# Side-chain changes in a nanobody against a SinR family protein

This site asks a binder to accommodate two kinds of chemistry at once. Acidic side chains, which are costly to bury without a partner, lie among aromatic and aliphatic groups that favor nonpolar contact, and much of the surface is formed by loops. The target is a SinR family protein from Hyphomicrobiales, possibly a single domain of it, and the binder is a nanobody. Every structure and outcome described here is computed, not measured.

Target sequence: MPLYMIGYDLHPSEGEKYGDLYTALEAIGSGGYWDCLDSTWLVITEKTPTQIRDELERYLKEGDRLLVMRYGEGAAWHGFKDDCQTWLEDNLNVQKP

Starting nanobody: QVQLVESGGGLVQAGGSLTLSCVASGRTFSIKVVGWFRQAPGKEREFVAAIGWRDPSTNYADSVKGRFTISRDDAKNTVYLQMNSLKPEETAVYYCAAARLKLLSSDEDLYDYWGQGTQVTVSS

In silico complex, binder last:
């Protein structure tokens, strides 16, 4: 099942809410999701990058940005603990010798 | 899913002190910011203070700066609000809230999870 990195820049104006964006991200990541970075999710889904972008963009406000990128192979990380680190170990290819 | 439970509310004399606690449970790694809001009878809910979930950054409403301190205990998934020099007008229900957006915002609309509140009563 494909794994994606989804990054965003959100610029809330007064009264704007992003709850629907987070709900949509969770729903897209029904195969699993990870949101331990400030503005980046990892999601596991059979959807295409275009489908993901189309579903999420309706919840973006003026000036917000979104990038959807399919994860290839090779990952390294630093500074995560507990469930955040365990998820990466379980779902990403770790550094190979 | 995140649950927040406030405690530590009660009756206190004007000029007194009180510490509120907010314990988070569930998918707490999704939290980026925890804030305190309060709502006095007949008034709109207002921002009090916010703290980064895993960093030391803070934001305070002007009306409480110097008297209130927000802090956390990461091992207990708990955020505290130390309230000193309390005034009768600070009588309110105090709410803990958590946001998935990393922004120490005073806008309650950016907070995604809310506790049920704890009553603070400051008598003259």
């Amino acid at each position: 099942m494909p794994l994606y990195m989804i990054g965003y820049d959100l610029h809330p104006s007064e009264g704007e809410k992003y709850g629907d964006l987070y709900t949509a991200l969770e729903a897209i990541g029904s195969g699993g999701y990870w949101d331990c970075l400030d503005s980046t999710w990892l999601v596991i889904t059979e959807k295409t990058p275009t489908q993901i972008r189309d579903e999420l963009e309706r919840y973006l406000k003026e000036g917000d940005r979104l990038l959807v990128m399919r994860y290839g192979e090779g990952a390294a990380w630093h500074g995560f603990k507990d469930d955040c680190q365990t998820w990466l170990e379980d779902n990403l290819n770790v550094q190979k010798p | 899913q995140v649950q927040l439970v406030e405690s530590g509310g009660g009756l206190v004399q004007a000029g007194g002190s009180l510490t509120l606690s907010c314990v988070a449970s569930g998918r707490t790694f999704s939290i980026k910011v925890v804030g305190w809001f309060r709502q006095a009878p007949g008034k709109e809910r207002e921002f009090v203070a916010a703290i980064g979930w895993r960093d030391p950054s803070t934001n305070y409403a002007d009306s409480v700066k110097g008297r209130f301190t927000i802090s956390r205990d990461d091992a207990k998934n708990t955020v505290y609000l130390q309230m000193n020099s309390l005034k009768p007008e600070e009588t309110a229900v105090y709410y803990c809230a958590a946001a998935r957006l990393k922004l120490l915002s005073s806008d309650e609309d950016l907070y995604d999870y809310w506790g049920q509140g704890t009553q603070v009563t400051v008598s003259s």

Residues are numbered sequentially along each chain, not by an antibody scheme. All mutations are in the binder. Each is compared with the baseline, the best design up to that step, which is initially the starting nanobody.

## Step 1: R100H

Binder R100, in CDR3, lies against target Y22 and W41 and forms salt bridges with target E26 and D35. With histidine here, the design underperforms the baseline in silico by a wide margin. No reliable binding geometry emerges. Histidine is shorter and mostly neutral, so it probably cannot serve both carboxylates.

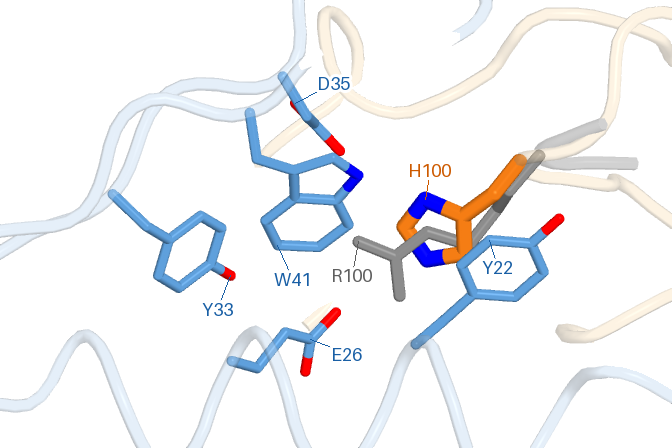
Binder R100H is shown near target Y22, E26, D35 and W41, with the old side chain gray, the new one orange and target residues blue. These views use one predicted model apiece and draw its polar contacts as dashes; the text follows the consensus of the predictions, so the two can differ.

## Step 2: R100Y

Tyrosine replaces the same arginine, which touches the target's Y22 and W41 rings and its E26 and D35 charges. The mutation is expected to reduce affinity sharply, and the complex cannot be modelled with confidence. An aromatic ring could suit the neighboring rings, but it apparently does not make up for the missing positive charge.

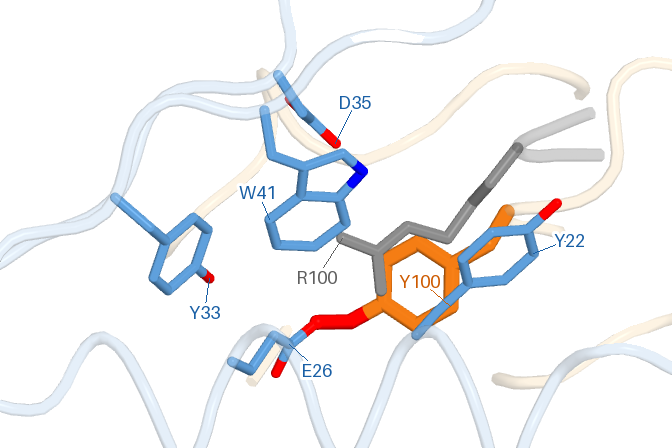
Binder R100Y is shown with target Y22, E26, Y33, D35 and W41.

## Step 3: D112Y

Binder D112, in CDR3, rests against target Y22 and here becomes a tyrosine itself. In silico, the variant falls far short of the baseline. Its position on the target is unresolved. The added bulk may be hard to fit, although the original contact does not explain so large a loss.

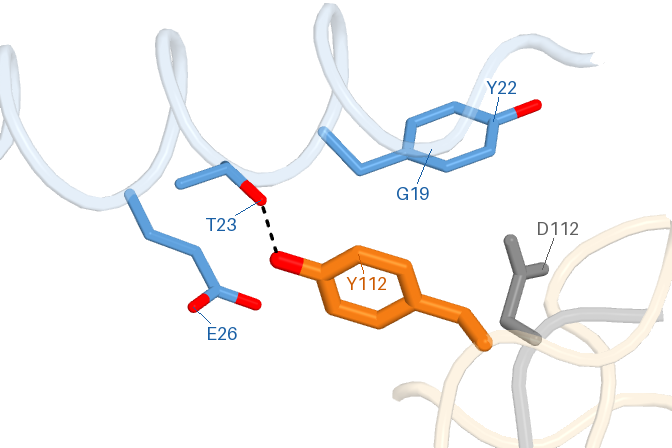
Binder D112Y is shown with target G19, Y22, T23 and E26.

## Step 4: D112M

This step offers target Y22 a flexible, nonpolar methionine in place of the aspartate beside it. A large drop in affinity is expected. The variant finds no dependable placement, which suggests that position 112 needs something other than a hydrophobic partner for the ring.

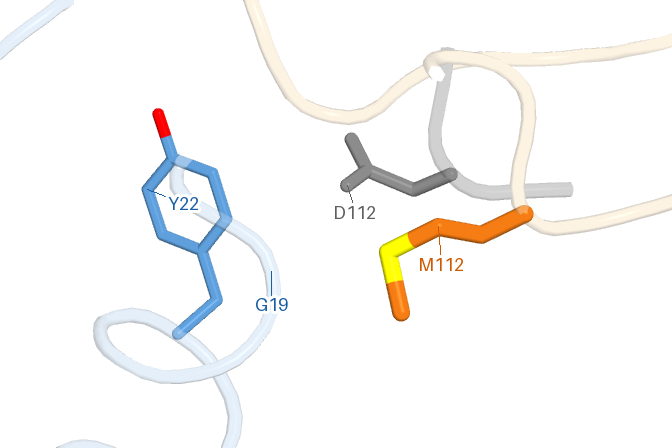
Binder D112M is shown with target G19 and Y22.

## Step 5: S30E

Binder S30, in CDR1, hydrogen-bonds to target D35. Changing it to glutamate yields a design that strongly underperforms in silico. No trustworthy complex is obtained. The likely cause is that a longer side chain replaces a small hydrogen-bond donor, with repulsion from D35 possibly adding to the cost.

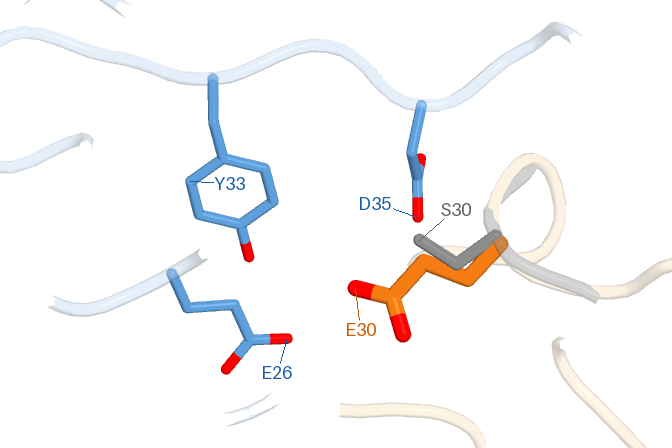
Binder S30E is shown with target E26, Y33 and D35.

## Step 6: L101F

Binder L101, in CDR3, makes nonpolar contact with target L10 and P12. Phenylalanine at this position is expected to reduce affinity greatly. The binding mode becomes uncertain, perhaps because a broad, rigid ring fits this loop less well than a branched chain.

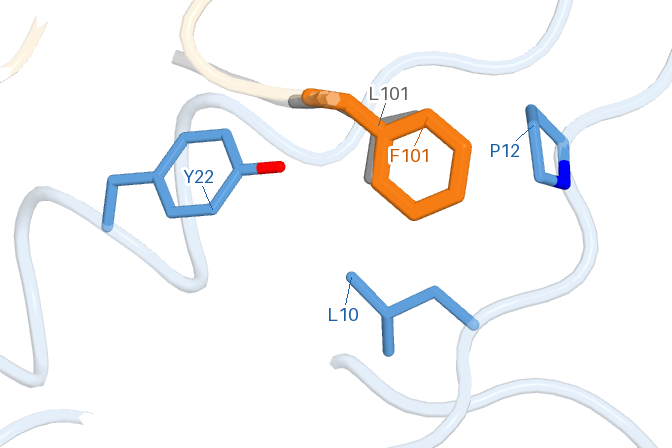
Binder L101F is shown with target L10, P12 and Y22.

## Step 7: D112S

Serine, small and polar, replaces the binder aspartate next to target Y22. The design underperforms heavily in silico and has no well-defined docking position. Bulk alone therefore cannot account for the results at 112. The aspartate may help hold CDR3 in shape, though its target contact does not show this.

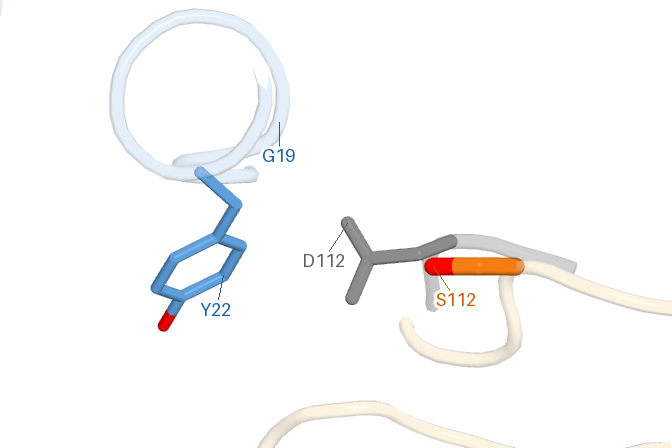
Binder D112S is shown with target G19 and Y22.

## Step 8: R100G

Glycine removes the binder side chain that spans target Y22, W41, E26 and D35. Affinity is expected to fall steeply, and the predicted arrangement is unreliable. With no new bulk to cause a clash, the result points to the loss of arginine's own interactions, possibly compounded by a looser loop.

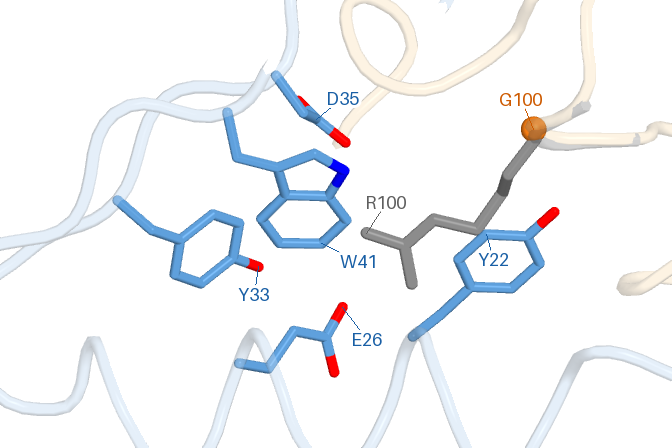
Binder R100G, with the variant laid onto the earlier design's pose, is shown with target Y22, E26, D35 and W41.

## Step 9: F29R

Binder F29, in CDR1, contacts target C36, D83 and C84. With arginine in its place, the design outperforms the baseline in silico and becomes the new baseline.

R29 keeps the contacts with C36 and C84, gives up D83, hydrogen-bonds to the backbone of target Y33 and forms a salt bridge with target D35. The gain may come from supplying D35 with another positive partner, from removing a bulky ring near an acidic residue, or from both.

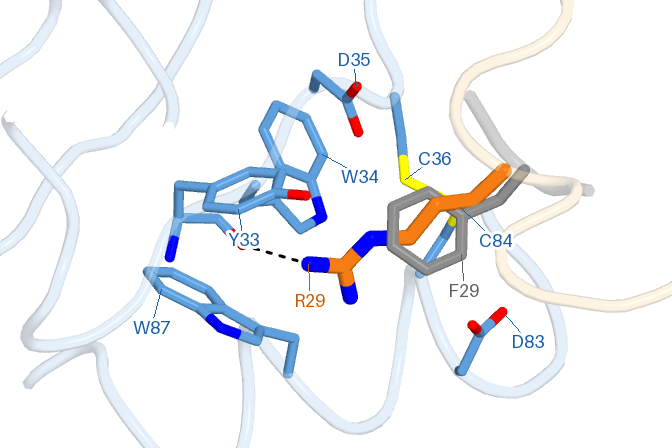
Binder F29R is shown with target Y33, D35, C36, D83 and C84.

## Step 10: L101F

On the baseline carrying R29, phenylalanine again replaces the binder leucine that touches target L10 and P12. The mutation is expected to reduce affinity, though less severely than in step 6, and is not kept. This time the complex is resolved, with F101 against the same L10 and P12. The ring gains no new partner, and the contacts alone do not explain the loss; a poorer fit remains plausible.

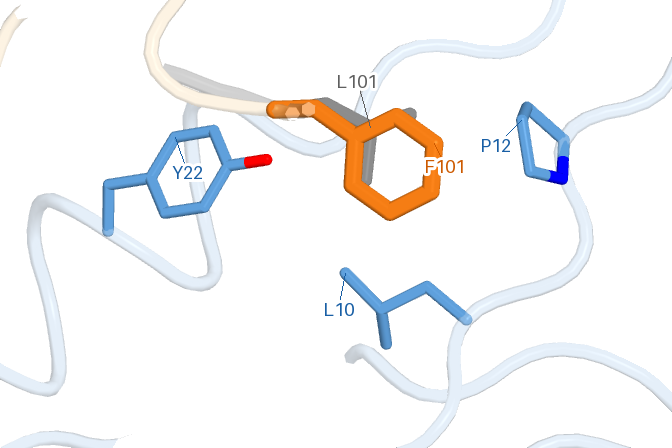
Binder L101F is shown with target L10, P12 and Y22.

## Step 11: L110M

Binder L110, in CDR3, leans on target P12 in the current baseline. Its methionine variant underperforms markedly in silico. M110 retains P12 and also reaches target E16, but binder D112 loses contact with target Y22. The longer, unbranched chain may shift this end of CDR3, trading an established contact for a less useful one.

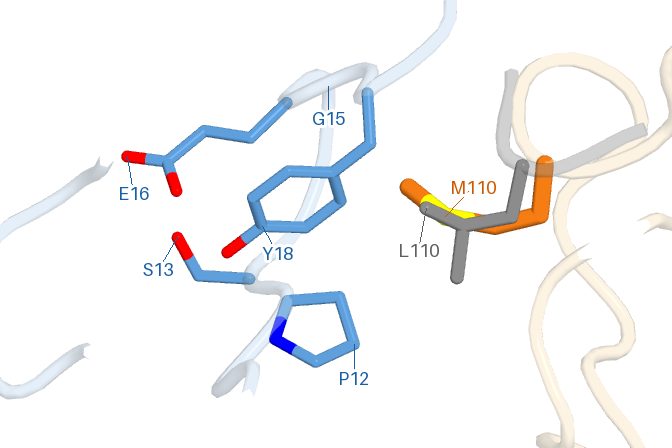
Binder L110M is shown with target P12, G15, E16 and Y18.

## Step 12: L103V

Binder L103, in CDR3, only grazes target P12. Shortening it to valine is expected to reduce affinity. V103 keeps no consistent contact with the target, so even this marginal reach may contribute, or leucine may better support the loop's conformation.

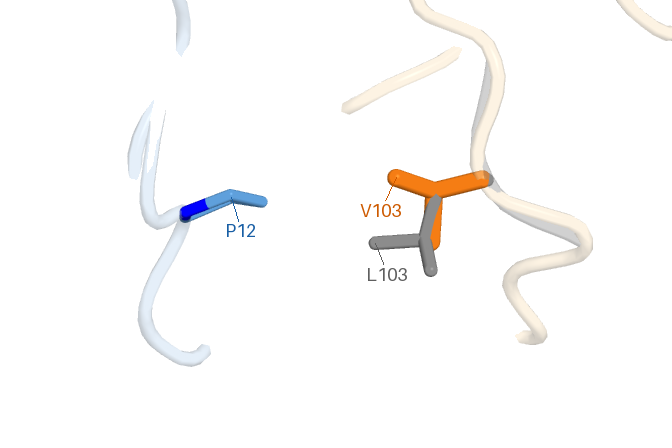
Binder L103V is shown with target P12.

## Step 13: R29P

Binder R29 hydrogen-bonds to the target Y33 backbone, pairs with target D35 and touches target C36 and C84. Replacing it with proline is expected to enhance affinity, and P29 is carried forward as the new baseline.

P29 retains only the cysteine contacts, but its neighbors adjust. Binder R27 loses a hydrogen bond to Y33 and gains a salt bridge with D35, while binder K32 gains a hydrogen bond to the target L37 backbone. Position 29 thus need not be charged. Proline may stiffen CDR1 in a shape that lets other residues supply the polar interactions.

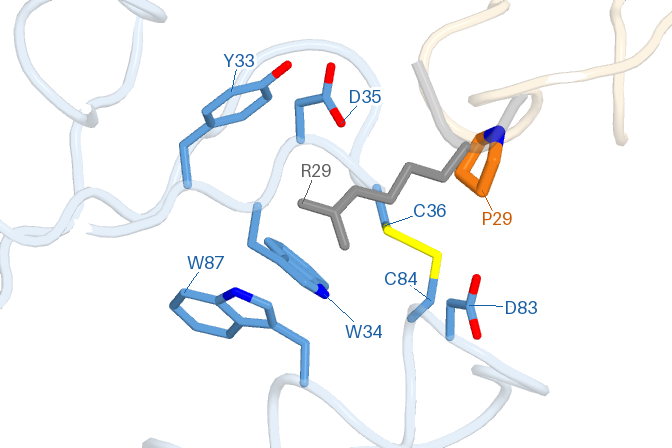
Binder R29P is shown with target Y33, D35, C36, D83 and C84.

## Step 14: S30M

Methionine replaces the binder serine that hydrogen-bonds to target D35. The variant underperforms the P29 baseline badly in silico, and no credible bound structure results. Because methionine is neutral, repulsion cannot be the whole explanation at position 30. Both replacements add length and remove the hydroxyl, which probably matters more.

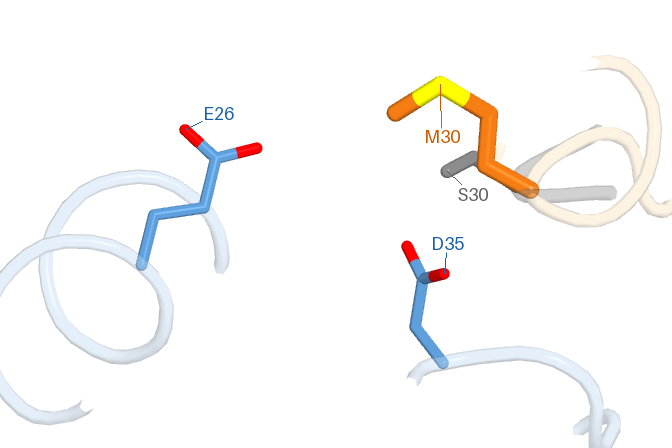
Binder S30M is shown with target E26 and D35.

## Step 15: D112E

Glutamate keeps the charge of binder D112, the neighbor of target Y22, and adds a methylene group. The expected result is a large reduction in affinity.

E112 leaves Y22 and merely brushes target G19. Binder R27 and R100 both lose their salt bridges with target D35, and binder K32 loses its bond to the target L37 backbone. R27 regains a hydrogen bond to target Y33, but binder D107 comes close to the like-charged target E14. These widespread changes suggest that aspartate's exact geometry helps position the interface, and that charge alone is insufficient.

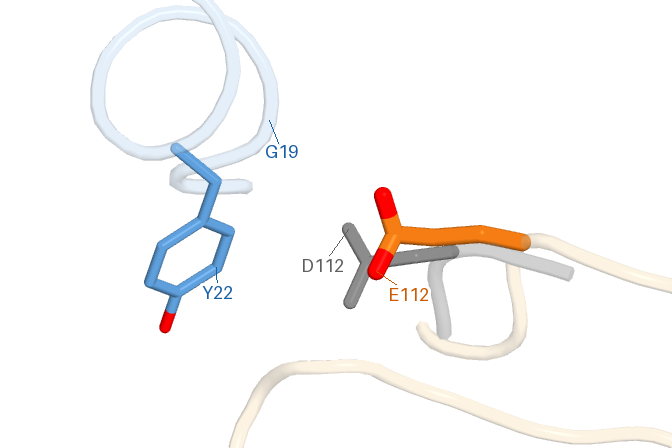
Binder D112E is shown with target G19 and Y22.

## Step 16: R100I

Isoleucine replaces binder R100, which still contacts target Y22 and W41 and bridges target E26 and D35. In silico, this design underperforms the baseline by a large margin. Its bound orientation cannot be established. Like the other substitutions here, it lacks arginine's combination of reach and positive charge, and hydrophobic contact seems unable to compensate.

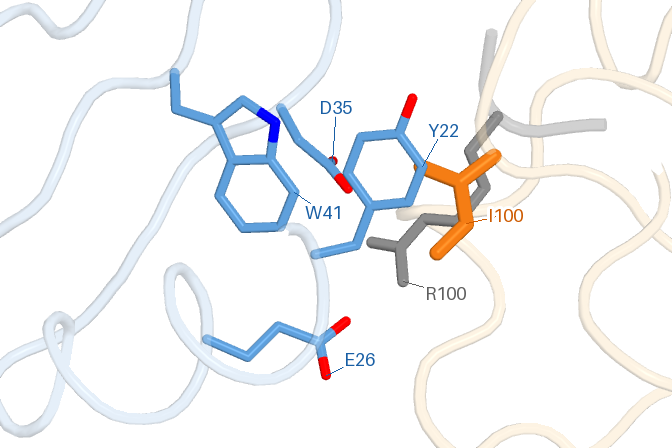
Binder R100I is shown with target Y22, E26, D35 and W41.

## The best design

The best design comes from step 13 and differs from the start only by F29P, reached through arginine. It far outperforms the starting nanobody in silico, although its predicted interface is only moderately confident.

Final sequence: QVQLVESGGGLVQAGGSLTLSCVASGRTPSIKVVGWFRQAPGKEREFVAAIGWRDPSTNYADSVKGRFTISRDDAKNTVYLQMNSLKPEETAVYYCAAARLKLLSSDEDLYDYWGQGTQVTVSS

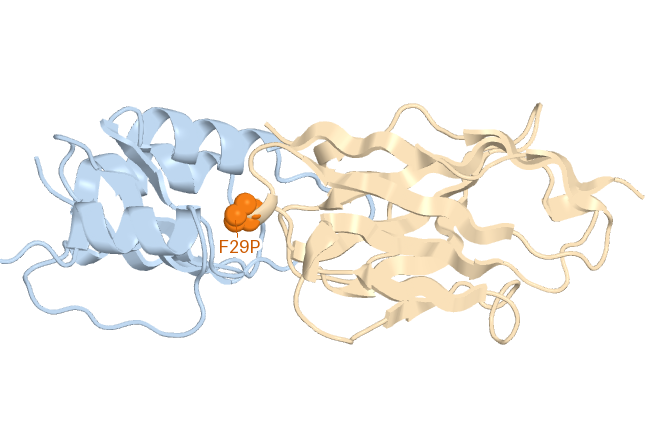
The whole final complex is shown with the target pale blue, the binder pale orange and the side chain that differs from the start as orange spheres.

## What this target wants from a binder

The predictions favor positive charge and hydrogen-bond donors around target D35. Binder R100 pairs with D35 and E26 while lying against target Y22 and W41, and a small hydroxyl at binder position 30 also engages D35. Binder R27 adds a salt bridge to D35, and K32 bonds to the target backbone at D35 and L37. Against target C36 and C84, binder position 29 does best with compact, rigid proline, followed by arginine and then phenylalanine.

On the target loop around P12, the predictions favor leucine at binder positions 101, 103 and 110. Nearby, binder D107 bonds to the target G15 backbone and D109 pairs with target K17, though neither is tested by mutation. Beside target Y22, binder position 112 prefers aspartate to every alternative tried, including glutamate.

The changes to avoid, on this computed evidence, are removing the arginine at 100, lengthening the side chain at 30, replacing the aspartate at 112, and exchanging the contacting CDR3 leucines for larger, longer or shorter nonpolar residues.